Client: The target is the F-93 winged-helix domain-containing protein: MKSNFLTNHALVIRAIYLHQGCNVNEALKYSGLAPNTFYKVKVELVEDGFVEEKEIQEGKIKKKKLYLTNKGKDVAQGLLCLMDALEKAGEAITEA

The starting antibody Fv, with heavy (H:) and light (L:) chains each numbered sequentially, is: VH: QVQLQESGPGLVKPSETLSLTCTVSGFSISSNNWHWVRQAPGKGLEWLGVIQPDGQAYYNTPFTSRLTISVDTSKNQFSLKLSSVTAADTAVYYCARSFLQSLRHWGQGTLVTVSS VL: EIVLTQSPDFQSVTPKEKVTITCRASQSTYLPVHWYQQKPDQSPKLLIKHTNTLASGIPSRFSGSGSGTDFTLTINSLEAEDAATYYCQQQVKDILTFGQGTKLEIK

Computed backbone of the complex, before any changes:
Amino acid sequence: MKSNFLTNHALVIRAIYLHQGCNVNEALKYSGLAPNTFYKVKVELVEDGFVEEKEIQEGKIKKKKLYLTNKGKDVAQGLLCLMDALEKAGEAITEA
Amino acid sequence: QVQLQESGPGLVKPSETLSLTCTVSGFSISSNNWHWVRQAPGKGLEWLGVIQPDGQAYYNTPFTSRLTISVDTSKNQFSLKLSSVTAADTAVYYCARSFLQSLRHWGQGTLVTVSS
Amino acid sequence: EIVLTQSPDFQSVTPKEKVTITCRASQSTYLPVHWYQQKPDQSPKLLIKHTNTLASGIPSRFSGSGSGTDFTLTINSLEAEDAATYYCQQQVKDILTFGQGTKLEIK
């Protein structure tokens, strides 16, 4: 994890916002978190109403895809503003 | 403060490999996302691909068999190689940096002509 | 794969008019759209990021809006220097797509 300005929950929300409709493995990758941490955070975000998991039938295979709820999108908008401010300040940050 | 500058041959023969380099100042090459975009004369922008900090590259579908994007961290450069070129590959080639999915810094572009 | 379709392809406009350019994504998403301005013989320049946020140094006569599949770029009170080609762009996963472009000319 390369950013000191974002919590683990913020990293997952940002990853899903910028990649909505991604599967769980893609969200894990974009979050930059270790797998155990990511799965714990994802469960909490779903339970608290920030993230929605949807099963989508693609041919013969069901895939879980991740979306932000309206509550999650409101948080994500604030995170993008913070990230833009950090870039303007010259801080080294990772992005999703 | 960020500057990107494309360099390479302006003329390439058909069937050969087009090779371009983007020299970057103001940012470390290893912690950013770097793109190639081209524009044929009188046409729109065409995204070619990206290389990410983990060394993974992703390419636009028509180019997956011909395009390689790579990084040279010691020179703070990234490069494009496009094999088996034809006249359809004549374009202005841009390098660019993205942040949060938008292309925020662009090079000035270099024209590459594919001609006998 | 996402296709972005802009409308119109070309528009001749009078200074001080309000101009609206649209960008339609082939799939319904909540993903943001970004807009670029390209003047003749110049590199593209980021104009609007994340659908509705002005990039640094961009005049307030530019604005963006939209969601799902339909996005708009609006220029309130067009100026002569706004003659350019405008592109929308979206990233889905690790792949970027540009719209075909909209060329604005001044009457």

Consultant: Every structure and effect on binding here is computed, not measured.

Client: What does L:Tyr30→Glu do?

Consultant: L:Tyr30 rests against target Lys73, and its backbone hydrogen-bonds to target Gln20 (unprefixed residues are always the target's). The variant ranks about level, so the start remains the current lead. Glutamate forms a salt bridge with Lys73, perhaps offsetting the lost contacts.

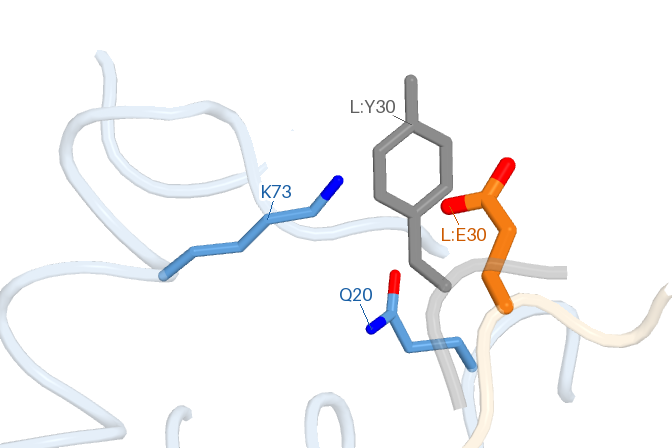
L:Tyr30→Glu beside Gln20 and Lys73, with the old side chain gray, the new one orange and target residues blue. Here and below, any dashes link polar atoms that lie close in one sampled model; the text counts only contacts that most of the models share.

Client: What about H:Asp54→Thr, H:Arg97→Met, H:Arg104→Tyr and L:Asp94→Gln?

Consultant: Both arginines form salt bridges with Glu87, and H:Arg104 also with Asp84. H:Asp54 grazes Lys29, while L:Asp94 packs against and hydrogen-bonds to target Tyr30. This variant scores far below the current lead. It cannot be placed reliably; removing positive charges from an acidic patch is a plausible cause, though no edit is isolated.

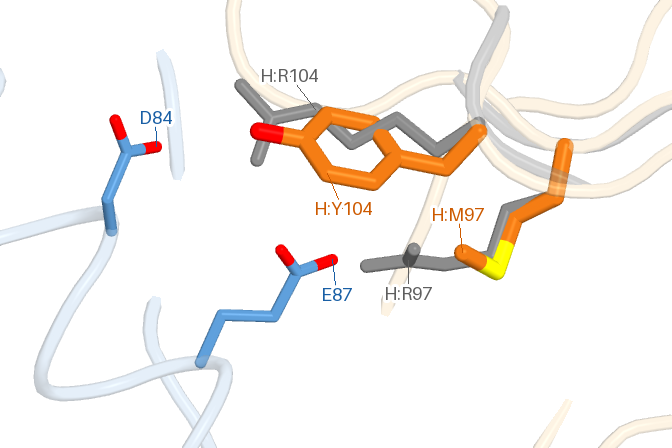
H:Arg104→Tyr and H:Arg97→Met near Asp84 and Glu87, overlaid on the earlier pose.

Client: And H:Gln101→Asn with L:Leu31→Gln?

Consultant: H:Gln101 lies against Leu18 and hydrogen-bonds to its backbone; L:Leu31 skims Tyr17 through Gln20. Predicted affinity is essentially unchanged, and neither edit is kept. Both replacements reproduce the old contacts, so the shorter amide apparently still reaches Leu18.

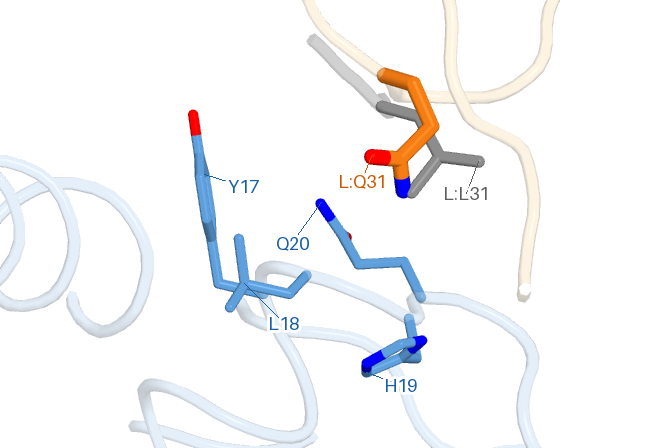
L:Leu31→Gln beside Tyr17, Leu18, His19 and Gln20.

Client: What if L:Leu31→Gln comes alone?

Consultant: The leucine has only that glancing contact. The variant underperforms in silico and is dropped. Its placement is uncertain, and the contacts don't explain why the paired edits fare differently.

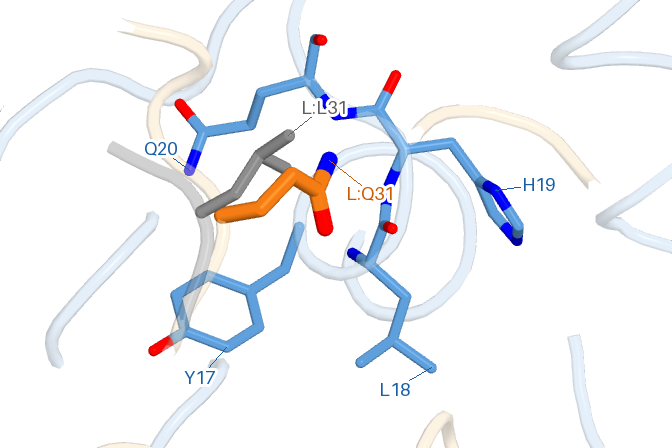
L:Leu31→Gln near Tyr17 through Gln20, overlaid on the earlier pose.

Client: How does H:Phe99→Arg fare?

Consultant: The ring nestles against Met83, Glu87, Ile93 and Glu95. Predicted affinity is far lower, so the current lead stands. No dependable pose emerges. Despite the nearby acids, this spot probably needs hydrophobic packing more than charge.

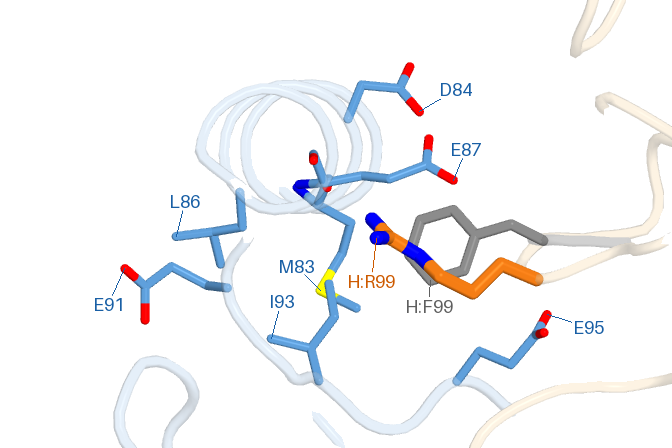
H:Phe99→Arg among Met83, Glu87, Ile93 and Glu95, overlaid on the earlier pose.

Client: What about H:Asn33→Lys with L:Thr53→Asn?

Consultant: H:Asn33 hydrogen-bonds to Glu95; L:Thr53 has no stable contact. The pair ranks better and becomes the current lead. Lysine lies along Glu95 and hydrogen-bonds to Ala96's backbone, while H:Asn32 picks up the Glu95 bond. L:Asn53 stays unengaged, so a fuller grip on the target's tail may be responsible, though the edits aren't separated.

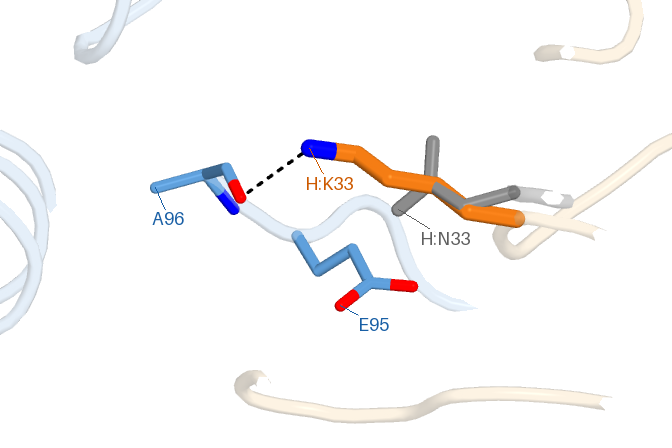
H:Asn33→Lys beside Glu95 and Ala96.

Client: And H:Phe99→Met, L:Leu31→Pro, L:Lys49→Phe and L:Lys93→Asp?

Consultant: H:Phe99 contacts Met83, Glu87 and Glu95, and L:Leu31 now meets His19 and Gln20. L:Lys49 pairs with Asp84, L:Lys93 with Glu26. The variant ranks far worse and is discarded. It has no trustworthy pose; losing the ring and both salt bridges could all contribute.

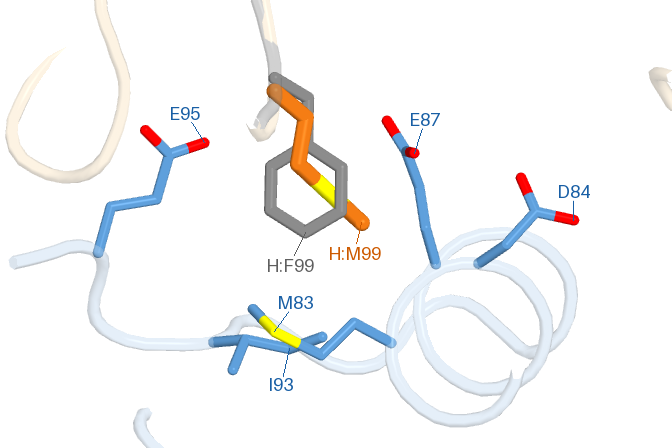
H:Phe99→Met among Met83, Asp84, Glu87, Ile93 and Glu95.

Client: What comes of H:Asn32→Ser, H:Arg97→Ser, H:Ser98→Arg and H:Gln101→Arg?

Consultant: H:Asn32 hydrogen-bonds to Glu95, which H:Ser98 brushes; H:Arg97 pairs with Glu87, and H:Gln101 holds Leu18. The set scores far below the current lead, which stays. Without a reliable pose, lost polar contacts and crowding by the new arginines are only suspects.

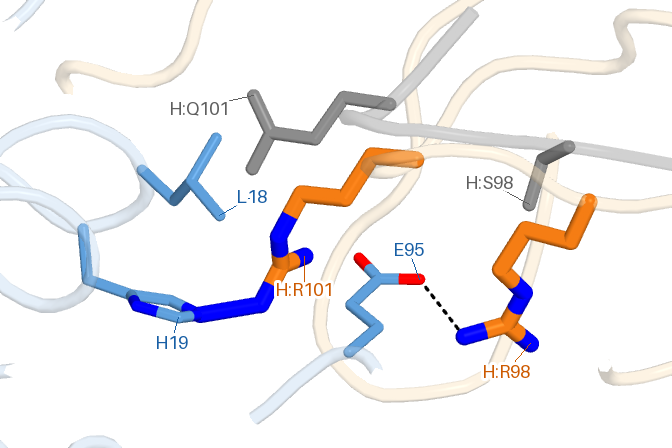
H:Gln101→Arg and H:Ser98→Arg near Leu18, His19 and Glu95.

Client: How about H:Gln56→Asp with H:Gln101→Asn?

Consultant: H:Gln56 has no lasting contact, and H:Gln101 holds Leu18. The result is roughly a tie, so neither carries forward. H:Asp56 finds no partner, and asparagine again preserves the Leu18 packing and backbone bond, suggesting either amide serves.

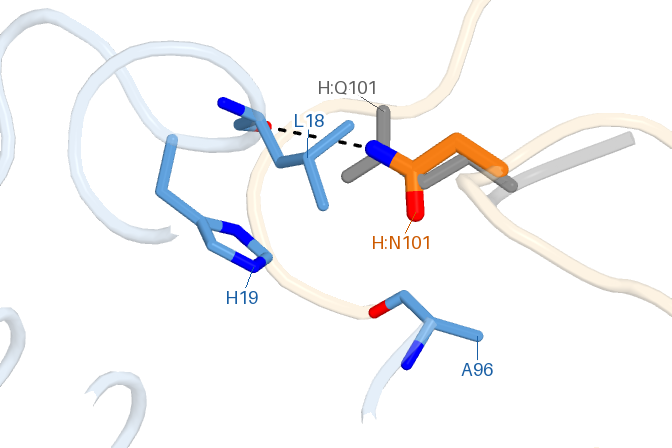
H:Gln101→Asn beside Leu18, His19 and Ala96.

Client: What about H:Lys33→His, H:Pro53→Ser, L:Leu31→Gln and L:Leu96→Ile?

Consultant: H:Lys33 touches Glu95 and Ala96, and L:Leu31 touches His19 and Gln20; the others lack steady contacts. This combination outperforms in silico and becomes the current lead. Histidine both packs against and hydrogen-bonds to Glu95, L:His50 does likewise with Tyr17, and H:Leu100 reaches Leu18. These gains may outweigh lost bonds, including those to Lys29 and Glu26. L:Gln31 makes only faint contact, and no single edit can take the credit.

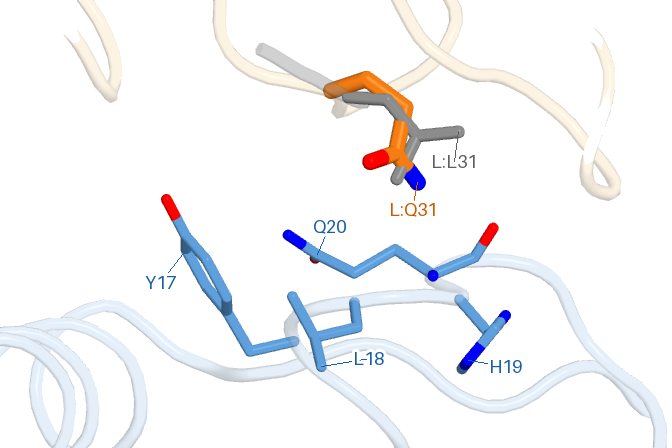
L:Leu31→Gln alongside Tyr17, Leu18, His19 and Gln20.

Client: And L:His50→Met with L:Asp94→Leu?

Consultant: L:His50 sits against Leu80 and Tyr17, hydrogen-bonding to the latter, while L:Asp94 bonds to target Tyr30. Predicted affinity is much lower, and both edits are dropped. The pose is unresolved, but neither nonpolar side chain would be expected to replace those hydrogen bonds.

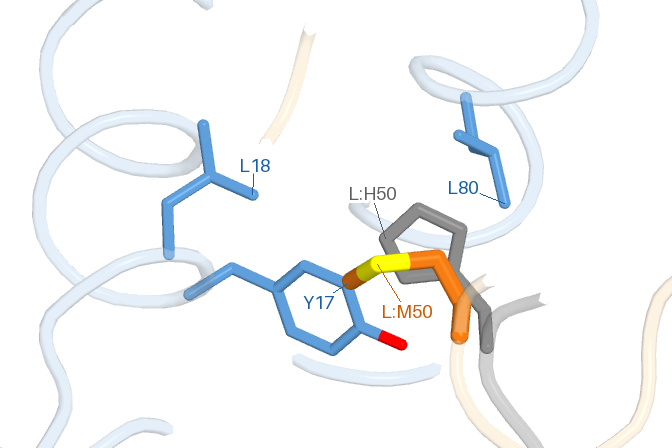
L:His50→Met near Tyr17, Leu18 and Leu80.

Client: What do H:Tyr58→Ser and L:Asn53→Tyr do?

Consultant: The originals just brush Lys29 and Gln77, respectively. The variant ranks far worse, leaving the current lead in place. The new tyrosine leans on Gln77 and the serine has no stable contact. Elsewhere, H:Leu100 loses Leu18 and L:Asp94 loses its bond to target Tyr30, though these changes hardly explain so large a drop.

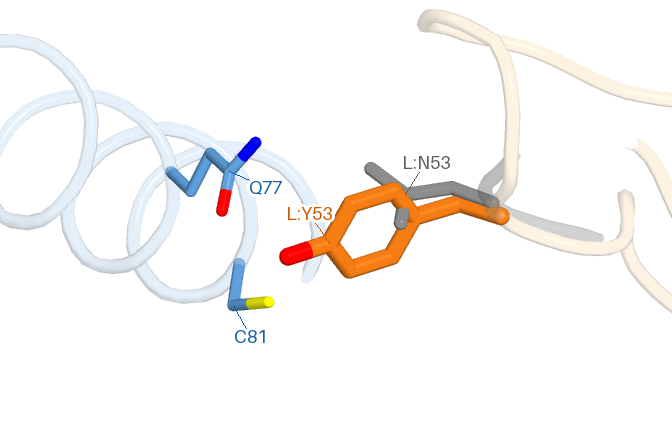
L:Asn53→Tyr beside Gln77 and Cys81.

Client: How about H:Phe27→Tyr, H:Arg104→Lys, L:Thr29→Phe and L:Tyr30→Ile?

Consultant: H:Arg104 bridges Asp84 and Glu87, and L:Tyr30 engages Gln20 and Tyr67. L:Thr29 grazes Gln20; H:Phe27 has no steady partner. This variant scores below the current lead and isn't kept. Lysine retains only Glu87, the other new residues make marginal contact, and L:His50 loses Tyr17. Arginine's broader charged group may be better at spanning two acids.

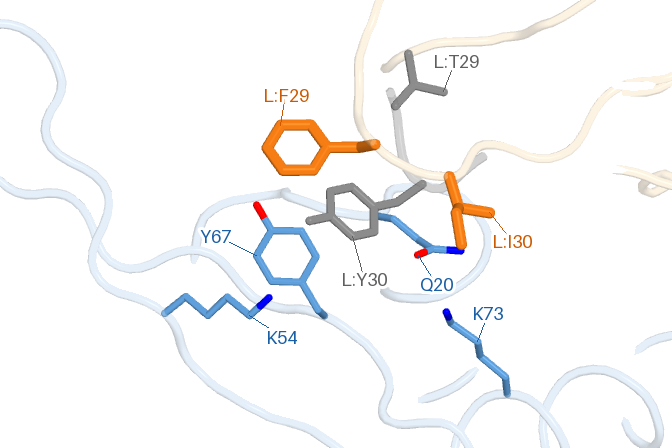
L:Tyr30→Ile and L:Thr29→Phe near Gln20, Lys54, Tyr67 and Lys73.

Client: What about H:Ser102→Asp?

Consultant: The serine has no persistent target contact. Predicted affinity is higher, making this the current lead. Aspartate has none either, but H:Phe27 now settles against Glu87, and L:Lys93 no longer sits near the like-charged Lys65. The benefit seems indirect, and the contacts don't establish its cause.

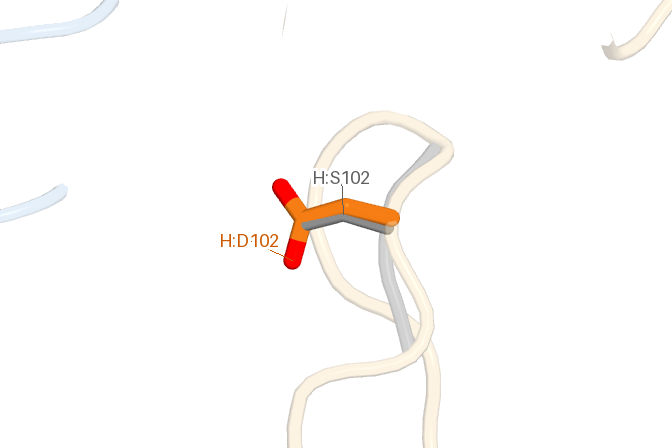
H:Ser102→Asp, with no target residue close enough to draw.

Client: And H:Leu100→Glu, H:Arg104→Tyr, L:Asn53→Ile and L:Asp94→Gln?

Consultant: H:Leu100 fits against Leu18, Leu80 and Met83, its backbone bonding to Glu95. H:Arg104 bridges Asp84 and Glu87, L:Asn53 hydrogen-bonds to Gln77, and L:Asp94 skims His19 and target Tyr30. The variant underperforms heavily in silico and is set aside. Glutamate pairs with Arg14, isoleucine meets Leu80, and tyrosine and glutamine hydrogen-bond to Glu87 and target Tyr30, respectively. These probably cannot repay putting charge in a hydrophobic patch and losing the arginine's salt bridges.

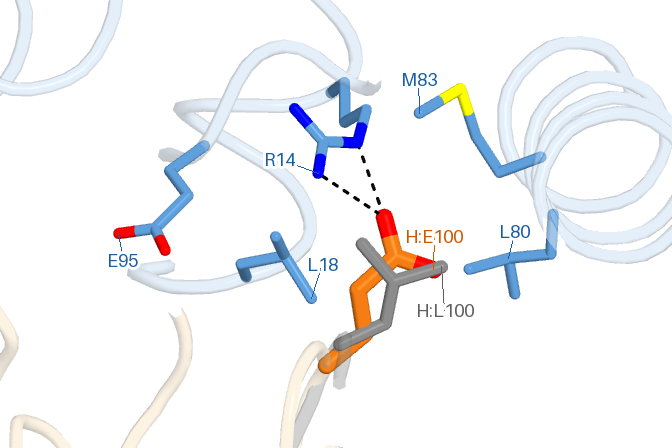
H:Leu100→Glu among Arg14, Leu18, Leu80, Met83 and Glu95.

Client: What happens with H:Ser53→Thr, H:Tyr58→Phe, H:Leu100→Pro and L:Pro32→Gln?

Consultant: H:Leu100 holds that same patch and L:Pro32 grazes Tyr17; the others lack stable contacts. The variant ranks worse, so the current lead holds. L:Gln32 packs against Tyr17, but H:Pro100 loses Leu80 and the Glu95 bond, plausibly because proline has no backbone NH. L:Tyr30 and L:His50 also lose hydrogen bonds, so the cost may be shared.

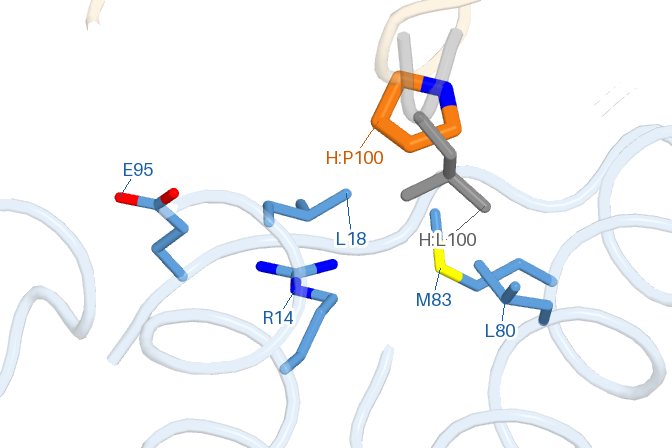
H:Leu100→Pro among Arg14, Leu18, Leu80, Met83 and Glu95.

Client: Which design is best overall?

Consultant: The variant that adds H:Ser102→Asp: VH: QVQLQESGPGLVKPSETLSLTCTVSGFSISSNHWHWVRQAPGKGLEWLGVIQSDGQAYYNTPFTSRLTISVDTSKNQFSLKLSSVTAADTAVYYCARSFLQDLRHWGQGTLVTVSS VL: EIVLTQSPDFQSVTPKEKVTITCRASQSTYQPVHWYQQKPDQSPKLLIKHTNNLASGIPSRFSGSGSGTDFTLTINSLEAEDAATYYCQQQVKDIITFGQGTKLEIK

Relative to the start, it also carries H:Asn33→His, H:Pro53→Ser, L:Leu31→Gln, L:Thr53→Asn and L:Leu96→Ile. It ranks far better than the start, with moderate confidence in its predicted interface.

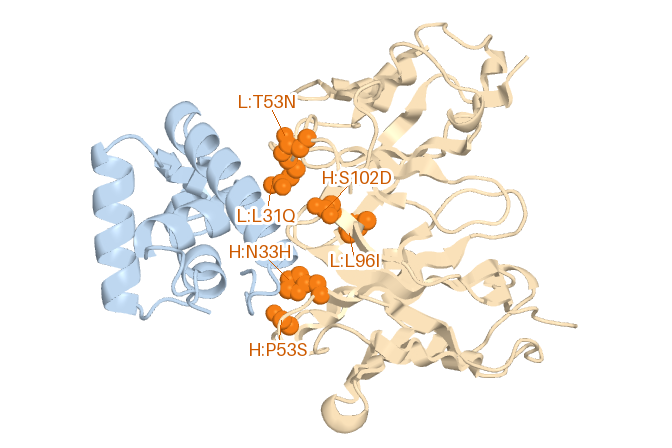
The final complex, with the target pale blue, the binder pale orange and side chains that differ from the start as orange spheres.

Client: So what does this target want from a binder?

Consultant: The predictions favor a hydrophobic center in the third heavy-chain binding loop: aromatic H:Phe99 against Met83 and Ile93, and H:Leu100 against Leu18, Leu80 and Met83. Beside it, they favor positive charges facing Asp84 and Glu87, supplied by H:Arg97, H:Arg104 and L:Lys49.

Around that center, they favor residues that both pack and hydrogen-bond: H:His33 at Glu95, L:His50 at Tyr17, L:Tyr30 at Gln20, and either amide at H:101 for Leu18. H:Asp102 is the only gain traced to a single edit, despite lacking direct contact.

They disfavor arginine at H:99 most clearly. On the weaker evidence of combined edits, they also argue against glutamate or proline at H:100, removing the positive charges by the acidic patch, and swapping hydrogen-bonding side chains for nonpolar ones near the target's tyrosines.